The target was a bacterial capsular biosynthesis protein, or possibly one domain of it.

Target sequence: MQCSGSCKARGGSVFAYFYRVIKVIVMNKIIVDLDGTLTEEDTNDYTKVKPKLKVVKKLYEFKKMGFSIVIMTARNMRTFDGNIGKINIHTLPVIIDWLNENNIPYDEVIVGKPWCGNKGFYVDDRALRPSEFARLNLQEINELFDKDK

Starting minibinder sequence: GEKEALRKKNLKYLKFLQKLLKEADQRMAAVKAVNKGFLKALSAALGSGKPMSDDAKQDAKDFIALYKEVKATHKNTMAYLKEKMAETRAKL

The predicted pose of the binder on its target:
Amino acid sequence: MQCSGSCKARGGSVFAYFYRVIKVIVMNKIIVDLDGTLTEEDTNDYTKVKPKLKVVKKLYEFKKMGFSIVIMTARNMRTFDGNIGKINIHTLPVIIDWLNENNIPYDEVIVGKPWCGNKGFYVDDRALRPSEFARLNLQEINELFDKDK
Amino acid sequence: GEKEALRKKNLKYLKFLQKLLKEADQRMAAVKAVNKGFLKALSAALGSGKPMSDDAKQDAKDFIALYKEVKATHKNTMAYLKEKMAETRAKL
């Protein structure tokens, strides 16, 4: 093993220690899907689709509790055959404009989420349906996750 | 009945909020305790007029700014939790 960073880590070494101590304040994240979760699914016009206001309200509440909001989407992964470069050019600007126009709180946007196909689905022990997220408070959400253990 | 179930829900949520507030405050206190001397040293170095490289000055300013941002976020979160506790308590 080679410790190539220690002699370069002037301010970085000292600051890295203190940055790590600041990270003791854990910034938990909500990673939220875009289409069908933040958007109503009754339109194919991405520039005009309405947001699910109950989901947006909960994002604001959780952001006030100290969560950061990450939007992660498979939008147009099929259309561009997984080409992230084309998604960055053609899809991401539409996403950002829509988020800003609709006052969606977000700190990060991640494109390139694997697409499940028409009949696929995601399985995750930390996942919620949009209706559960809209209805439950944080304590109830934690209780729901604990029931799967 | 239904009123008692709602009261139990609100009481459980209130206790949960109390725990969150306590834990968040404890974490920030630990961060303050560890960084206190380092922040004093950085501020003194910036104010001293002694030579510092531009990179060292910027690193110090960036760290101080980050620490202030973390404190402000913590203050806002604590204020929100206290507000939510009061709302929840009123439902009991």
């Amino acid at each position: 093993m080679q410790c190539s960073g220690s002699c370069k880590a002037r301010g970085g070494s000292v600051f890295a220690y203190f940055y790590r101590v600041i990270k003791v304040i854990v910034m938990n994240k909500i990673i939220v899907d875009l289409d069908g979760t933040l958007t109503e699914e009754d339109t194919n016009d991405y520039t005009k689709v309405k947001p699910k206001l109950k989901v947006v309200k909960k994002l604001y509440e959780f952001k006030k509790m100290g969560f950061s909001i990450v939007i992660m989407t498979a939008r147009n992964m099929r259309t561009f055959d997984g080409n992230i470069g084309k998604i960055n050019i053609h899809t991401l600007p539409v996403i950002i404009d829509w988020l800003n126009e609709n006052n969606i709180p977000y700190d990060e946007v991640i494109v390139g989420k694997p697409w499940c196909g028409n009949k696929g689905f995601y399985v995750d022990d930390r996942a919620l349906r949009p209706s559960e997220f809209a209805r439950l408070n944080l304590q109830e959400i934690n209780e729901l996750f604990d029931k799967d253990k | 009945g239904e009123k008692e179930a709602l009261r139990k829900k609100n009481l459980k949520y209130l206790k949960f909020l109390q725990k969150l507030l306590k834990e968040a405050d404890q974490r920030m206190a630990a961060v303050k305790a560890v960084n206190k001397g380092f922040l004093k040293a950085l501020s003194a170095a910036l104010g001293s007029g002694k030579p510092m490289s531009d990179d060292a000055k910027q690193d110090a300013k960036d760290f101080i700014a980050l620490y202030k941002e973390v404190k402000a976020t913590h203050k806002n979160t604590m204020a929100y939790l206290k507000e939510k506790m009061a709302e929840t308590r009123a439902k009991l």

Every verdict on binding here, like every structure, came from computation rather than measurement.

## Candidate 1: Y80F

Y80F removed the hydroxyl from Tyr80, which sat on the binder's second helix against target Lys64 and Met65. The swap seemed to leave predicted affinity where it was. Phe80 kept both neighbours and also reached target Glu61, suggesting that the ring was enough for this contact. The starting design remained the parent, the best design so far on which each swap was made.

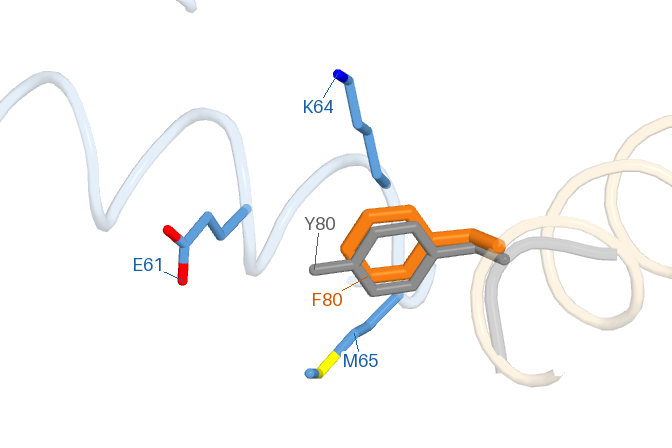
Y80F beside target Glu61, Lys64 and Met65, with the old side chain in gray, the new one in orange and target residues in blue. Throughout, dashed lines are the polar contacts of just the one model drawn; a bond that most other predictions lack is treated as absent in the text.

## Candidate 2: M28F

Met28, on the binder's first helix, rested against target Ile25. M28F in the binder was predicted to be on par with the parent. Phe28 met the same isoleucine and nothing more, so the ring apparently offered no advantage over methionine. The swap was not kept.

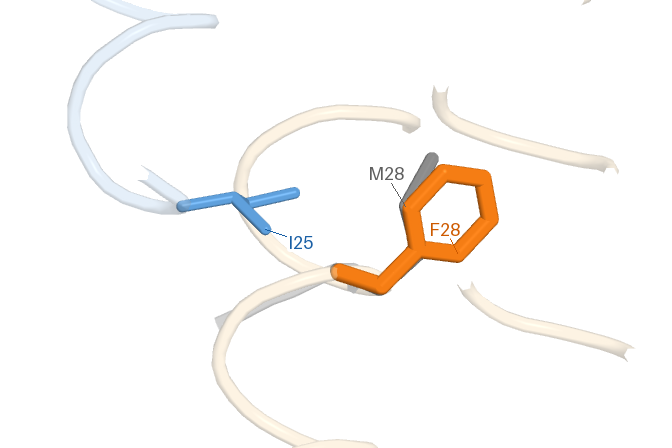
M28F beside target Ile25.

## Candidate 3: D59E and T77W

Both swaps fell on the second helix, where binder Asp59 formed a salt bridge with target Arg10 and touched Phe15, and binder Thr77 lay against target Met65. With D59E and T77W, the binder was predicted to bind less tightly, and the pair was dropped. No reliable pose emerged. The longer acid or the bulky indole may have fitted poorly, but neither could be singled out.

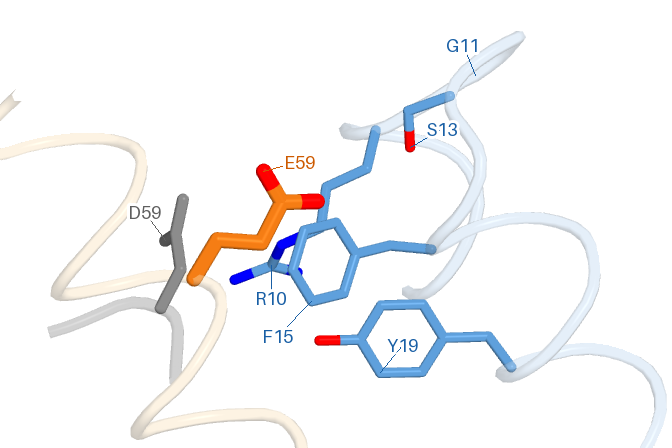
D59E with target Arg10, Gly11, Ser13, Phe15 and Tyr19.

## Candidate 4: K9R and Y13S

Early in the first helix, binder Lys9 paired with the charge of target Glu140, while binder Tyr13 leaned on target Asn137. Versus the parent, the K9R and Y13S variant was computed to be much the weaker binder, and it was discarded. Its placement was too uncertain to read contacts from. Arginine preserves the positive charge whereas serine gives up a whole ring, which made Y13S the likelier suspect on chemistry alone.

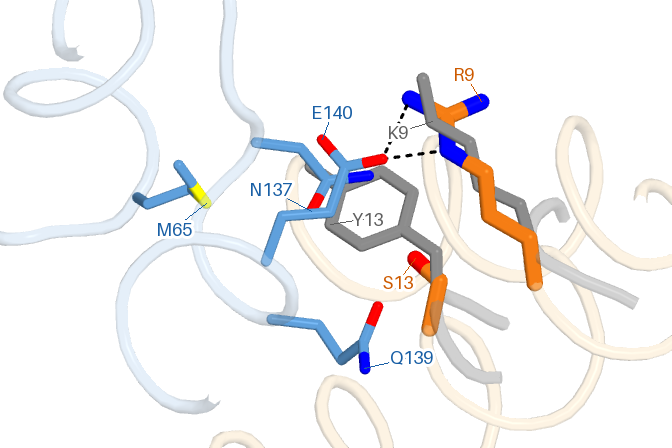
K9R and Y13S with target Met65, Asn137, Gln139 and Glu140.

## Candidate 5: D59F and L66I

These swaps replaced binder Asp59, the partner of target Arg10 and Phe15, and binder Leu66, which touched target Tyr19 and Ile22 two turns further along. As a variant of the parent, D59F with L66I was a weaker predicted binder and was set aside.

The pose moved, putting Phe59 against target Val14 and Phe18, and Ile66 against target Phe18 and Ile22. The salt bridge was gone, and binder Met28, Val31 and Val34 each lost a hydrophobic partner. The new packing probably failed to repay those losses.

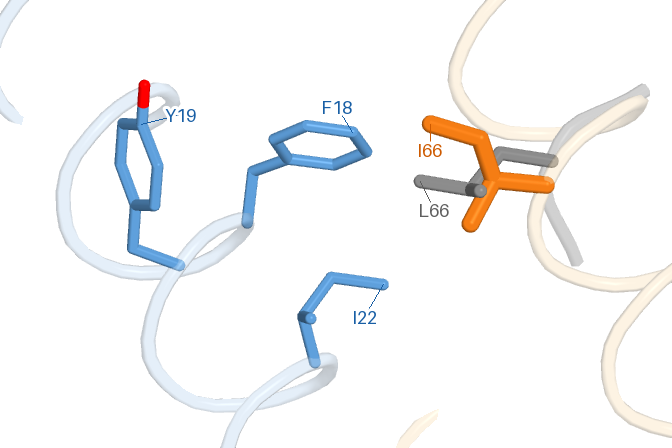
L66I with target Phe18, Tyr19 and Ile22.

## Candidate 6: T77I

T77I changed only binder Thr77, the neighbour of target Met65. Against the parent, this variant won on predicted affinity. Ile77 held on to Met65 and added target Gly66. Isoleucine branches like threonine but has an ethyl group in place of the hydroxyl, which plausibly suited the nonpolar methionine without adding much bulk. This candidate became the parent.

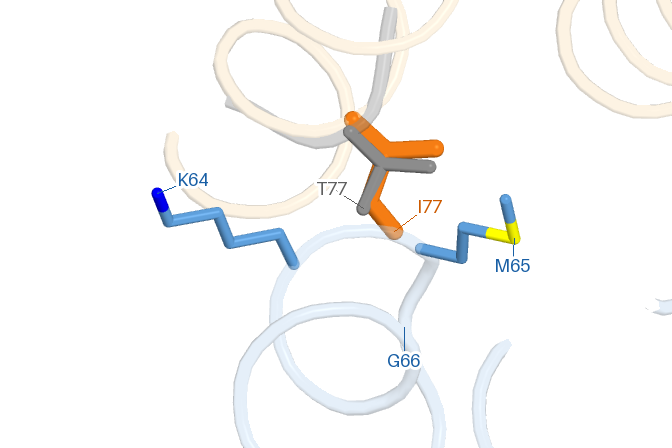
T77I with target Lys64, Met65 and Gly66.

## Candidate 7: N35H and F63Q

Binder Asn35, on the first helix, touched target Phe18. Binder Phe63, on the second, sat among target Phe15, Phe18, Tyr19 and Ile22. Together, N35H and F63Q seemed to leave predicted affinity far higher.

The binder settled into a different pose, with Gln63 lying against target Phe18 and hydrogen bonding to the backbone of Tyr19. His35 had no steady partner. Binder Arg27, Val34 and Ala41 picked up target Ile25, Ile22 and Phe18, respectively, while binder Val34, Phe38 and Tyr67 let go of target Tyr17, Val14 and Ile22. A slimmer, polar side chain at 63 may have let the helices seat better, but this comparison could not divide the credit. Both swaps joined T77I in the new parent.

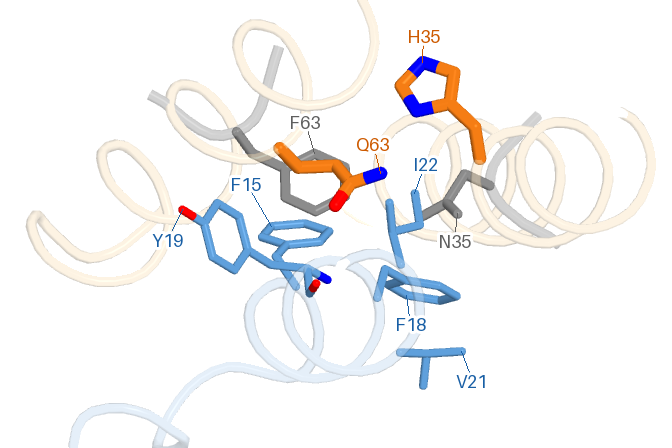
F63Q and N35H with target Phe15, Phe18, Tyr19, Val21 and Ile22.

## Candidate 8: G1S

Gly1, at the binder's N-terminus, made no lasting contact with the target. G1S in the binder was expected to perform about as well as the parent. Ser1 found no partner either, as might be expected of a loose chain end, and the parent stayed as it was.

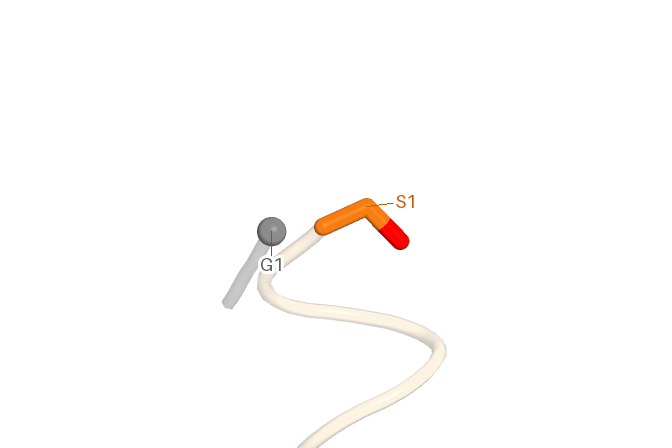
G1S, with no target residue near enough to draw.

## Candidate 9: M78R

Binder Met78 sat next to Ile77 on the second helix but did not engage the target. With M78R, the modelled binder appeared to bind about as tightly. Arg78 did not engage it either, so the added charge presumably had nothing to act on. Methionine was retained.

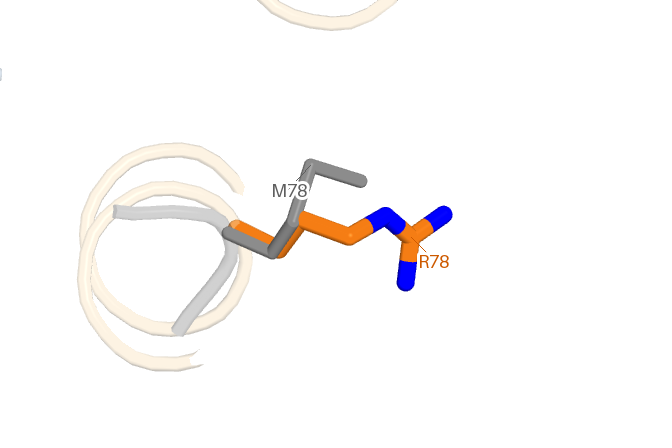
M78R, with no target residue within drawing range.

## Candidate 10: Q18K

Gln18, on the binder's first helix, also lacked a steady target contact. Versus the parent, the Q18K variant was predicted to be an equally good binder. Lys18 formed no salt bridge across the interface, which probably explained the tie, and it was not carried forward.

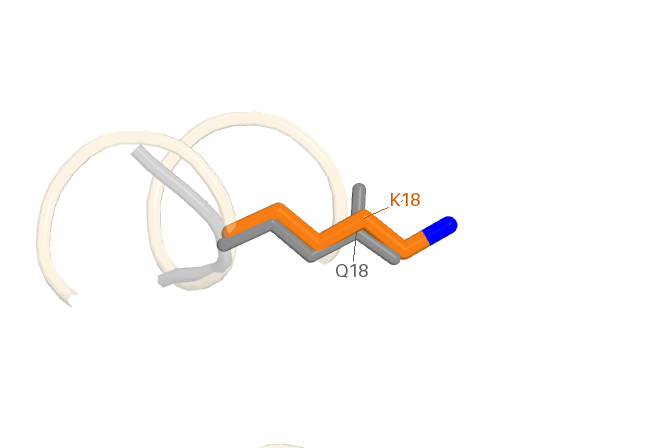
Q18K, with no target residue close enough to show.

## Candidate 11: Y13N and M52V

Binder Tyr13 lay against target Asn137, and Met52, in the loop between the binder's helices, touched target Phe15. As a variant of the parent, Y13N with M52V was a weaker binder in the prediction, so neither swap was kept.

Asn13 only grazed target Asn137 and Gln139, Val52 made no steady contact, and binder Asp59 lost target Ala16. Shorter side chains seemed to have thinned the packing at two separate sites, and either could have caused the decline.

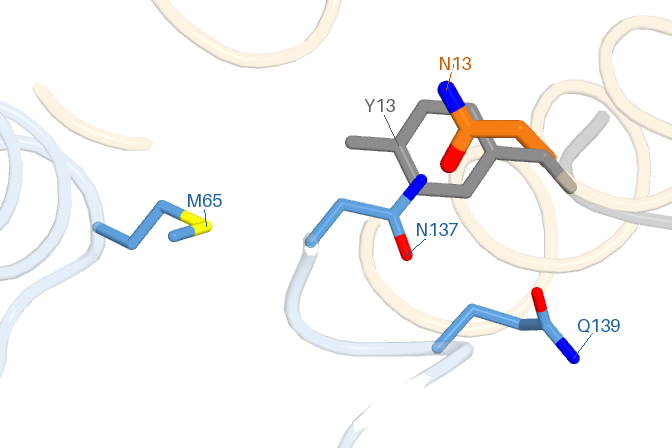
Y13N with target Met65, Asn137 and Gln139.

## Candidate 12: A56E

Ala56, near the start of the binder's second helix, touched target Phe15. Against the parent, the A56E variant tied on computed affinity. Glu56 kept Phe15 and reached target Ser13, while binder Asp59 slipped off target Ala16. The position apparently had room for a longer, charged side chain but gained nothing overall, and alanine stayed.

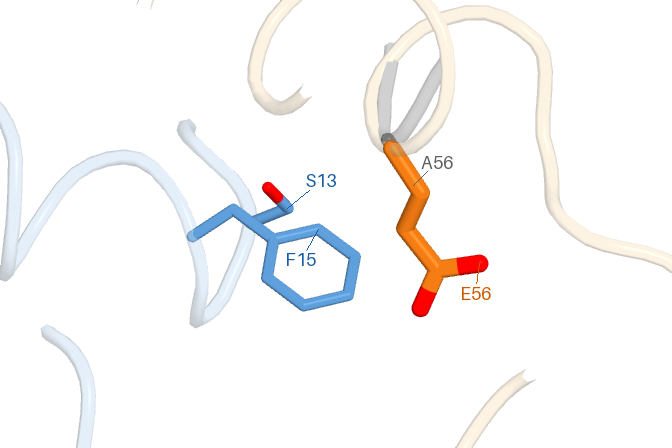
A56E with target Ser13 and Phe15.

## Candidate 13: G37I and F38I

On the first helix, binder Gly37 just brushed target Phe18, while binder Phe38 lay against both Phe15 and Phe18 of the target. G37I with F38I seemed to leave predicted affinity lower, and the parent was retained.

Ile37 now met Phe18 and Ile38 kept both aromatic partners. Binder Asp59 gained packing against target Ser13, but binder Val34, Ala41 and Ala56 lost target Val21, Phe18 and Phe15, respectively. Added bulk at 37 or the missing ring at 38 may have spoiled the surrounding fit.

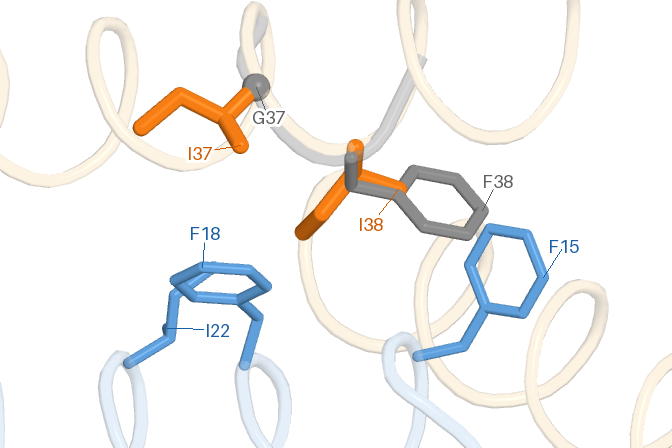
F38I and G37I with target Phe15, Phe18 and Ile22.

## Candidate 14: H35N

Binder His35 had no steady target contact, and this swap restored the original asparagine while keeping Gln63. H35N in the binder was predicted to be far poorer than the parent, so histidine stayed.

Asn35 barely reached target Val21, and the pose changed. Binder Phe38 gained target Tyr17 and Arg20, but binder Val31 lost target Ile22, and binder Val34 lost target Phe18 and Val21. His35 therefore mattered, at least alongside Gln63. It may have favoured the parent's pose indirectly, though its own contacts did not explain how.

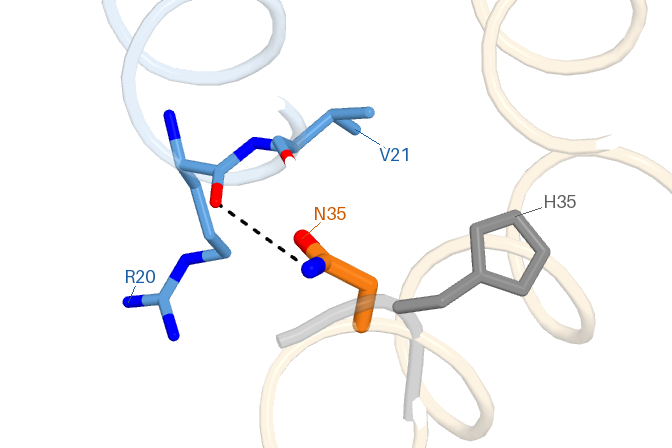
H35N with target Arg20 and Val21.

## Candidate 15: I77D

I77D put an acid in place of binder Ile77, which rested on target Met65 and Gly66. With this swap, the modelled binder appeared to bind much less tightly, and it was dropped. Asp77 only skimmed target Lys64, Met65 and Gly66, and binder Asp59 lost target Ala16. A carboxylate is costly to strip of water, so the result fitted the preference for nonpolar contact suggested by T77I.

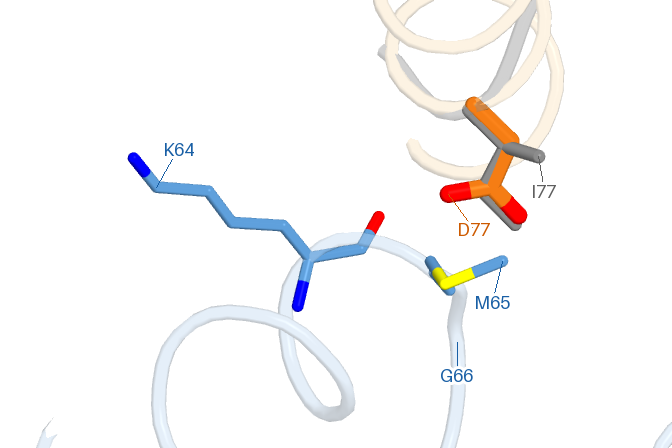
I77D with target Lys64, Met65 and Gly66.

## Candidate 16: V34E

Val34, on the binder's first helix, nestled among target Phe18, Val21 and Ile22. Versus the parent, the V34E variant was predicted to be by far the weaker binder, and it was not kept.

Glu34 made no lasting contact, and the binder shifted. Its Val70 gained target Ile25, but its Val31, Phe38 and Ala41 lost target Ile22, Phe15 and Phe18, respectively. Most likely, this hydrophobic patch could not accommodate a buried charge.

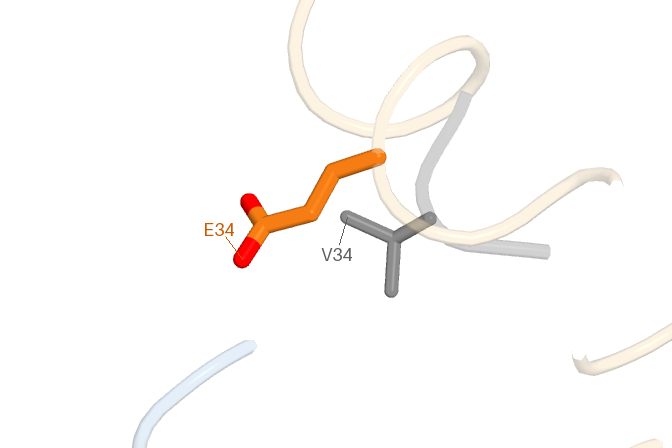
V34E with the old binder laid onto the new pose and no target residue near enough to draw.

## The resulting design

The best design was candidate 7, which carried N35H, F63Q and T77I. It was predicted to bind far better than the start, with a confidently modelled interface.

Final sequence: GEKEALRKKNLKYLKFLQKLLKEADQRMAAVKAVHKGFLKALSAALGSGKPMSDDAKQDAKDQIALYKEVKATHKNIMAYLKEKMAETRAKL

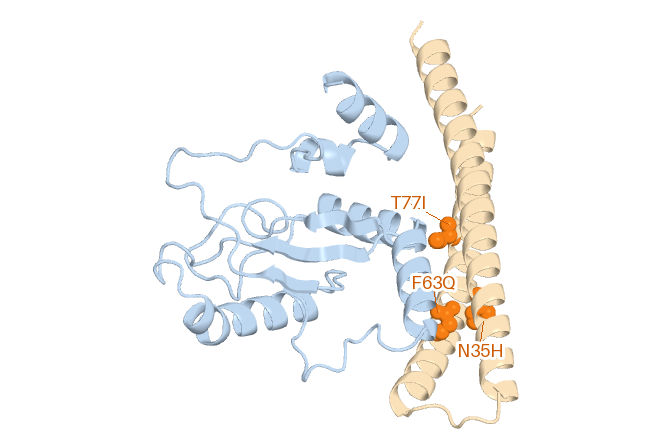
The whole final complex, with the target in pale blue, the binder in pale orange and the side chains that differ from the start as orange spheres.

The predictions favoured a largely nonpolar face over the target helix bearing Phe15, Phe18, Tyr19, Val21 and Ile22. Binder Val31, Val34, Phe38, Ala41, Leu42, Met52 and Leu66 supplied much of it. Alongside that face, they favoured His35 together with Gln63 and its hydrogen bond to the target backbone. At target Met65 and Gly66, a medium-sized hydrophobic residue at binder position 77 did best, while either tyrosine or phenylalanine served at 80.

The favoured design also kept salt bridges from binder Lys9 and Lys12 to target Glu140 and Glu143, the rings of binder Tyr13 and Phe16 along target Asn137 to Gln139, and a hydrogen bond from binder Asp59 to target Ser13. Candidates that replaced Tyr13, Phe38 or Asp59 all fared worse, although each carried a second swap.

The clearest things to avoid, by these predictions, were an acid at binder position 34 or 77 and a return to Asn35 with Gln63 in place. Swaps at the noncontacting positions 1, 18 and 78 made little difference, but His35 showed that a residue could matter without any steady contact of its own.